# A nanobody against Exodeoxyribonuclease III, substitution by substitution

The surface this nanobody covers on Exodeoxyribonuclease III, a protein from Bacteroidota, is a patch of helices and loops. One side is rich in arginine and lysine, the other in acidic residues, and hydrophobic side chains lie between them. Every structure and outcome here comes from comparing computed models, and none is measured.

Target sequence: MVKENMKIISYNVNGIRAALKKDFIGWLKSANPDVICLQETKAMKEQLDLEVFEEAGYIYNYWYSAQKKGYSGVAILSKIEPNHVEFGTGIESMDFEGRNIRADFDGVSVMSYICHREQTVRD

Starting nanobody: QVQLAETGGGLVQPGGARTLSCAASESISKDSIMGWYRQAPGKPRELVAEITGRGVTNYGDSLKGRFTISRDNAANTVNLQMNNLAPEDTALYYCNAIVIDEDFLKMYWGQGTQVTVSS

Predicted complex (target, then binder):
């Protein structure tokens, strides 16, 4: 069930461990969003003790890591159980790099994604 | 592996004060976050206080300024000063550390120390 006043934040952490060193957890607890979308997590899920986020109240957390360690990555952390979670877009280059998660709630869908910076192909 | 050892629990009368201390088995990095959680019977575990290596503190919502966390990096300890204790403060108090290293993020818990405020 979607709350009428669901608080959603999108935040580029530029390295989840680096953000934690700068008190990201304290900020997260104070801001207290119902759902937060993270970009540039730059960590494999296996490097993260998810209890850190679950103890902050985000027991529904979804991580899509790039295959290359320390590269890209997105997450959705939620206090509310989504109805459905979709990893990737079906576009192989984006899915390979951990760039997109969608979580569907009653009446709203939330997407955490990283757009490519424009890269010009040169002759 | 970091091991956390709590001391200072026990029985206390209402209105009393008590200091809990937690010693880490290894030097505590300034990047780590240390703190205290508590769990009363039949209730979920809740944050009491946490402190970063830079000294930023966060407290649980229901404590109303009665508790103070402090950290001594040289002694590898984190302390919780509890004042004006009441029966609702009866709980198992756990030391906690979030350690951030180059390759991993890891959360550690102590075994807990019981604080019982007589009713």
């Amino acid at each position: 069930m979607v709350k009428e006043n669901m608080k959603i934040i999108s935040y580029n952490v530029n390295g989840i461990r680096a953000a934690l060193k700068k008190d990201f957890i304290g900020w997260l607890k104070s801001a207290n969003p119902d759902v937060i979308c993270l970009q540039e997590t730059k960590a494999m899920k296996e490097q993260l003790d998810l209890e850190v986020f679950e103890e902050a109240g985000y027991i529904y957390n979804y991580w899509y890591s790039a295959q290359k360690k320390g590269y890209s990555g997105v997450a959705i952390l939620s206090k509310i159980e989504p109805n459905h979670v979709e990893f990737g877009t079906g576009i192989e280059s984006m899915d390979f790099e951990g760039r997109n998660i969608r979580a569907d709630f009653d009446g709203v869908s939330v997407m955490s994604y990283i757009c490519h910076r424009e890269q010009t192909v040169r002759d | 592996q970091v091991q956390l050892a709590e001391t200072g629990g026990g029985l206390v009368q209402p209105g009393g004060a008590r200091t809990l201390s937690c010693a880490a088995s290894e030097s505590i990095s300034k990047d780590s976050i240390m703190g205290w959680y508590r769990q009363a019977p039949g209730k979920p575990r809740e944050l009491v206080a946490e402190i970063t290596g830079r000294g930023v503190t966060n407290y649980g919502d229901s404590l109303k300024g009665r508790f103070t966390i402090s950290r001594d990096n040289a002694a590898n300890t984190v302390n919780l000063q509890m004042n004006n204790l009441a029966p609702e403060d009866t709980a198992l108090y756990y030391c906690n550390a979030i350690v951030i290293d180059e390759d991993f993020l890891k959360m550690y818990w102590g075994q807990g120390t019981q604080v019982t405020v007589s009713s």

Numbering runs sequentially along each chain, without an antibody scheme. The nanobody's CDR3 loop lies across the patch, while CDR1 reaches the target's Lys21 and CDR2 its Asp23. Each variant is made from, and compared with, the parent, meaning the best design so far.

## Leucine in place of Ile100, alanine in place of Leu105

Predicted affinity after these substitutions is sharply reduced, and the parent stays. In CDR3, Ile100 rests against the target's Arg17, Leu20 and Lys21, while Leu105 nestles among its Leu20, Leu48, Val52 and Phe53. The variant has no reliable pose. Alanine probably leaves that hydrophobic cluster unfilled, though the reshaped side chain at 100 may also matter.

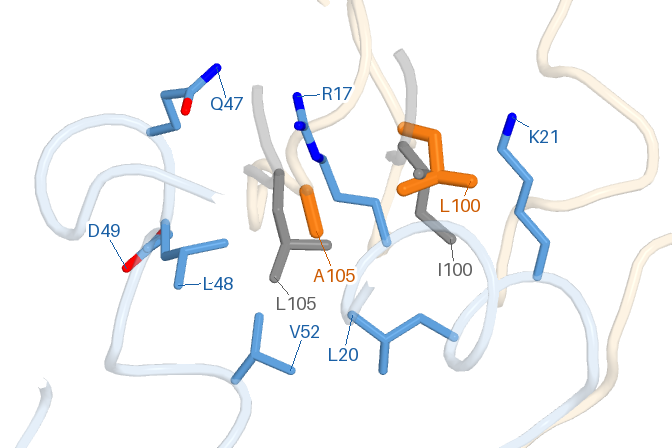
Leu100 and Ala105 overlaid on the parent's pose near the target's Arg17, Leu20 and Val52, with old side chains gray, new ones orange and target residues blue. The close-ups each come from a single predicted structure, whose polar contacts are dashed; the text counts only contacts that most of the models share.

## Glycine in place of Asp31, leucine in place of Ile100, arginine in place of Lys106

Relative to the parent, this trio greatly weakens the modelled association and is dropped. Asp31 in CDR1 forms a salt bridge with the target's Lys21, as Lys106 in CDR3 does with its Asp49. No convincing complex emerges. Glycine cannot make a salt bridge, but Leu100 recurs from the previous variant and is also a suspect.

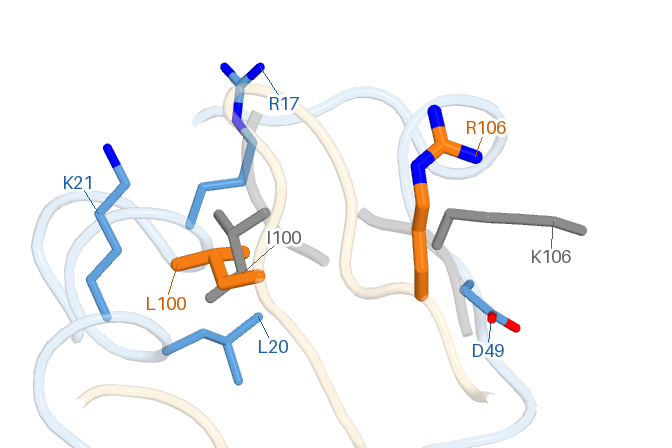
Leu100 and Arg106 with the target's Arg17, Leu20, Lys21 and Asp49.

## Glutamate in place of Asp103, isoleucine in place of Leu105

Modelling suggests that the binder gains affinity with this pair, which becomes the parent. Glu103 keeps a backbone hydrogen bond to the target's Gln47, but here lacks aspartate's links to Arg17 and Lys69. Ile105 trades the target's Val52 and Phe53 for Arg17, retaining Leu20, Leu48 and the backbone bonds to Gln47 and Asp49. These contacts do not explain the gain.

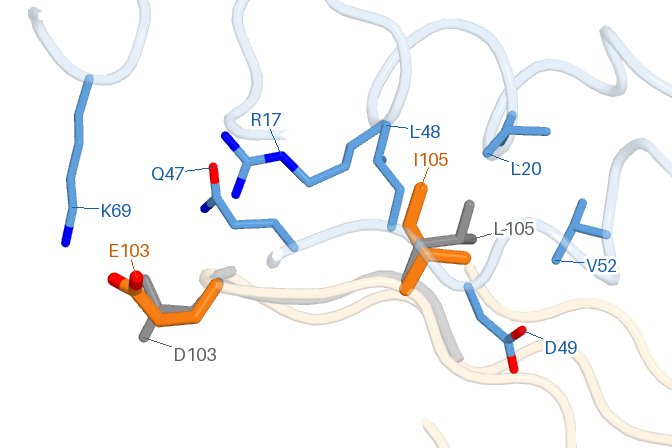
Glu103 and Ile105 with the target's Arg17, Leu20, Gln47 and Lys69.

## Valine in place of Phe104

Predicted engagement by the Val104 variant wanes steeply, so phenylalanine stays. Its ring lies against the target's Gln47, whereas valine yields no dependable pose. A short, branched side chain may fail to cover the glutamine, or may distort this stretch of CDR3.

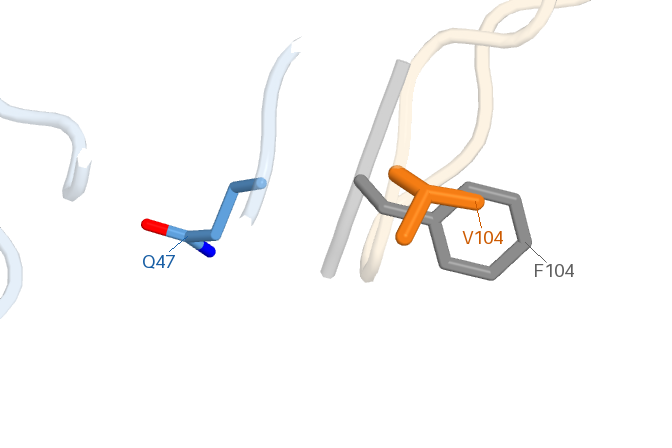
Valine in place of Phe104 beside the target's Gln47.

## Tyrosine in place of Phe104

The computed change in binding with tyrosine is negligible, and the parent is kept. The ring still leans on the target's Gln47, and the added hydroxyl appears to contribute little.

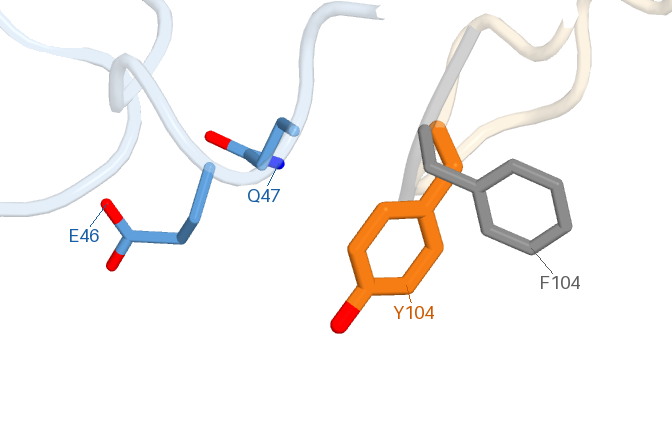
Tyrosine in place of Phe104 beside the target's Glu46 and Gln47.

## Leucine in place of Thr52

When you put leucine at this CDR2 position, predicted affinity rises, giving a new parent. Like threonine, it sits against the target's Asp23, and its larger nonpolar side chain may cover that surface better. The gain comes even though the binder's Glu50 loses its salt bridge to the target's Lys29.

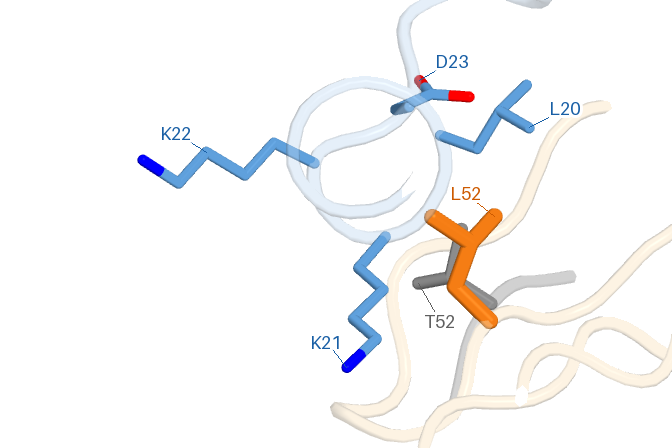
Leucine in place of Thr52 near the target's Lys21 and Asp23.

## Arginine in place of Asp31, lysine in place of Asn58, valine in place of Ile98

Expected affinity after these substitutions is heavily reduced, and none is kept. In the parent, Asp31 pairs with the target's Lys21, Asn58 in CDR2 hydrogen-bonds to its Asp23, and Ile98 in CDR3 touches its Val52. The variant's placement is uncertain. Arg31 could repel Lys21, and the shorter valine could loosen packing, but the effects cannot be separated.

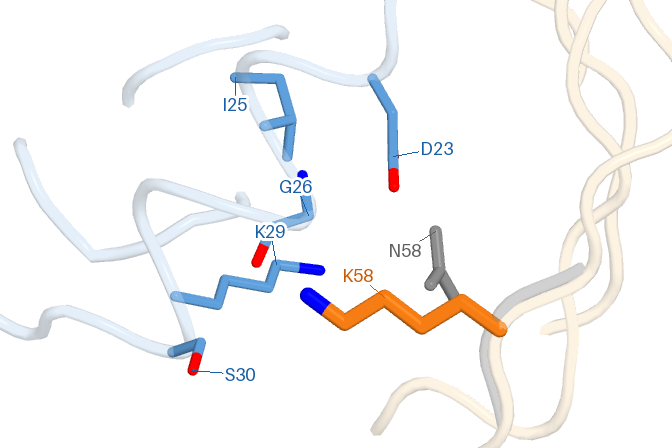
Lysine in place of Asn58, overlaid on the parent's pose near the target's Asp23, Gly26 and Lys29.

## Leucine in place of Ile105

Relative to the parent, restoring leucine scarcely alters the predicted association, so isoleucine remains. Leucine regains the target's Val52 and Phe53, gives up Arg17 and preserves the backbone bonds. Either isomer seems to fit, which hints that Glu103 supplied the earlier paired gain.

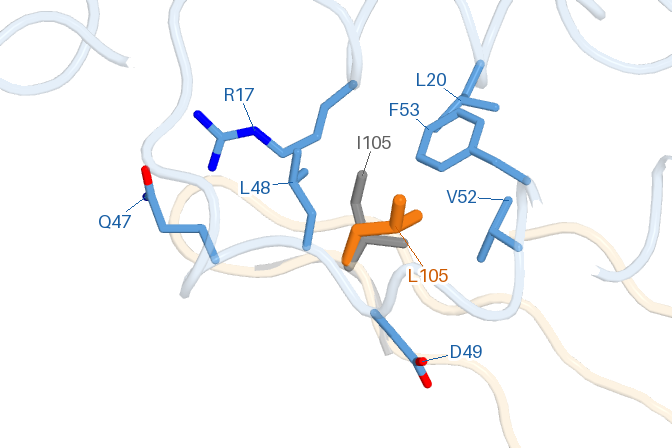
Leucine in place of Ile105 among the target's Leu20, Leu48, Val52 and Phe53.

## Serine in place of Val56, glutamate in place of Ile98, aspartate in place of Glu102

Modelling suggests that the binder loses much of its affinity with this set, and the parent stands. Val56 in CDR2 only grazes the target's Asp23, as Glu102 in CDR3 does its Arg17. With no trustworthy pose to inspect, a plausible culprit is Glu98, which puts a charge where isoleucine meets the target's nonpolar Val52.

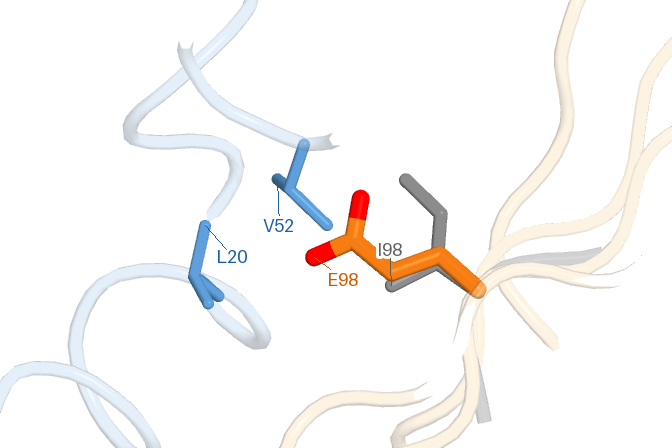
Glutamate in place of Ile98, overlaid on the parent's pose near the target's Leu20 and Val52.

## Asparagine in place of Leu52, aspartate in place of Glu103, asparagine in place of Ile105

Predicted engagement by this variant fades drastically, and it is set aside. It finds no settled position on the target. Asn105 would bring a polar amide against the target's Leu20 and Leu48, probably a costly mismatch. The other substitutions undo parts of earlier gains and may share the blame.

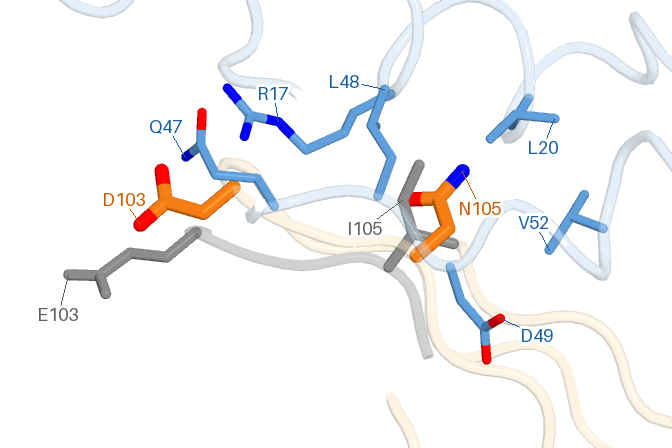
Asp103 and Asn105 overlaid on the parent's pose near the target's Leu20, Gln47 and Leu48.

## Arginine in place of Phe104

Computed binding with arginine shows essentially no change, so the parent carries on. Arg104 merely brushes the target's Arg17 and Gln47, while the binder's Asp101 gains a backbone hydrogen bond to Arg17 that may compensate. An aromatic ring therefore seems optional here.

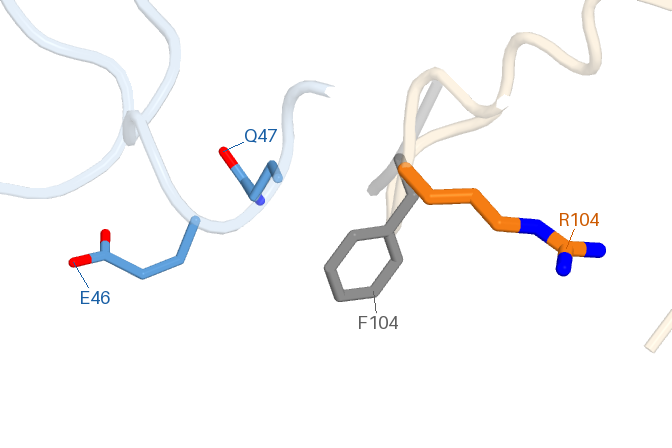
Arginine in place of Phe104 beside the target's Glu46 and Gln47.

## Arginine in place of Asn58, glutamate in place of Phe104

When you put this pair into the binder, predicted affinity falls a long way, and both are discarded. Arg58 forms a salt bridge with the target's Asp23 and touches Gly26, but also approaches the like-charged Lys29. Glu104 still contacts the target's Gln47, bringing negative charge toward the acidic side of the patch. Repulsion at either site could outweigh the new bridge.

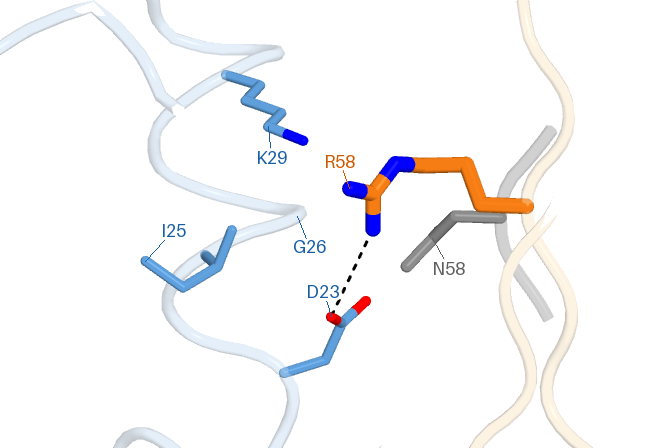
Arginine in place of Asn58 near the target's Asp23, Gly26 and Lys29.

## Threonine in place of Arg54, histidine in place of Asn58, leucine in place of Ile105

Predicted affinity after these substitutions is improved, and the variant becomes the parent. His58 keeps the hydrogen bond to the target's Asp23 and adds packing against Asp23 and Gly26. In CDR2, Arg54 has no stable partner, while Thr54 lightly touches the target's Lys21. The binder's Glu50 also no longer crowds the like-charged Asp23.

Leu105 again reaches the target's Val52 and Phe53. Since that substitution is neutral alone, the CDR2 changes are the likelier source of the gain.

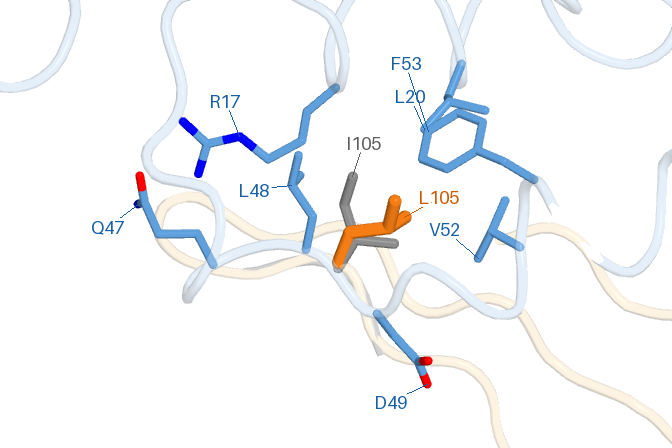
Leucine in place of Ile105 with the target's Leu20, Leu48, Val52 and Phe53.

## Threonine in place of Leu52, aspartate in place of Glu103

Relative to the parent, these reversions weaken the modelled association and are not kept. In this parent, Glu103 has backbone hydrogen bonds to the target's Arg17 and Gln47 and a salt bridge to Lys69. The shorter aspartate holds only Gln47, and the binder's Phe104 loses its packing there. Thr52 still meets the target's Asp23, and the binder's Glu50 recovers its bridge to Lys29, apparently without making up the loss.

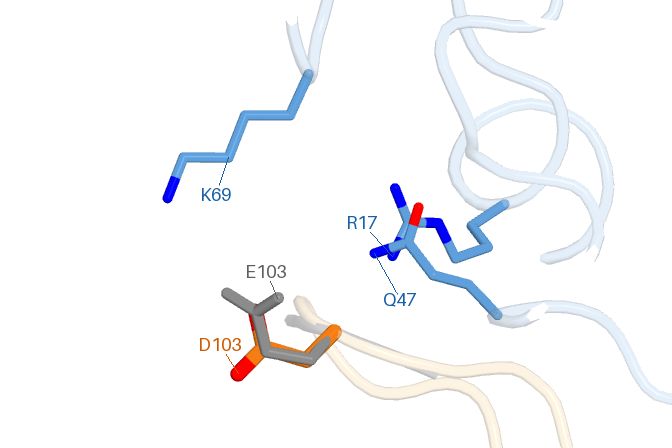
Aspartate in place of Glu103 near the target's Arg17, Gln47 and Lys69.

## Proline in place of Glu50, tyrosine in place of Phe104, isoleucine in place of Leu105

Modelling suggests that the binder loses affinity with this trio, so the parent is retained. Glu50 in CDR2 only skims the target's Lys29, and proline skims Asp23 and Gly26 instead. Tyr104 keeps the target's Gln47, while Ile105 swaps Val52 and Phe53 for Arg17 and loses the backbone bond to Asp49.

The binder's Leu47 gains contact with Lys29, but His58 stops packing against Asp23, and Lys106 against Asp49. Because the exchanges at 104 and 105 are each neutral in earlier parents, backbone strain from proline is a reasonable guess.

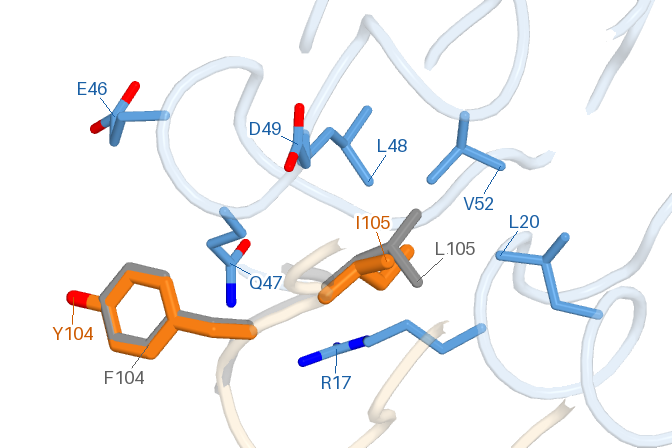
Tyr104 and Ile105 with the target's Leu20, Gln47, Leu48 and Asp49.

## The resulting design

The best design overall carries Leu52, Thr54, His58 and Glu103, with the original leucine back at 105. Its modelled interface is confident, and it is predicted to bind far better than the start.

Final nanobody: QVQLAETGGGLVQPGGARTLSCAASESISKDSIMGWYRQAPGKPRELVAEILGTGVTHYGDSLKGRFTISRDNAANTVNLQMNNLAPEDTALYYCNAIVIDEEFLKMYWGQGTQVTVSS

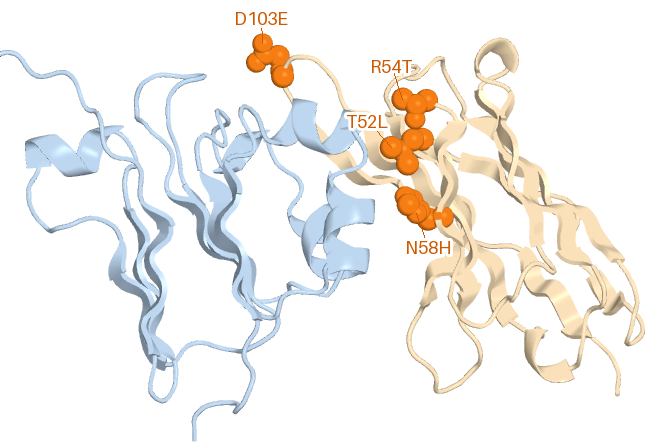
The whole final complex, with the target pale blue, the binder pale orange and side chains that differ from the start as orange spheres.

## What this target wants

The predictions favor a hydrophobic CDR3 core. Binder position 105 takes leucine or isoleucine against the target's Leu20 and Leu48, with backbone bonds to Gln47 and Asp49. Ile98, Ile100, Met107 and the framework's Trp109 extend the packing. Position 104 accepts phenylalanine, tyrosine or arginine, but not valine.

Around that core, the models retain complementary charges: Asp31 for the target's Lys21, Glu103 for Lys69, Lys106 for Asp49, and the framework's Arg45 for Glu51 and Glu55. Near the target's Asp23, they favor leucine at 52 and, less certainly, histidine at 58.

Other warnings come only from combined substitutions and are tentative. The predictions argue against small or polar residues at 98 and 105, leucine at 100, losing the acid at 31, lysine or arginine at 58, glutamate at 104 and proline at 50.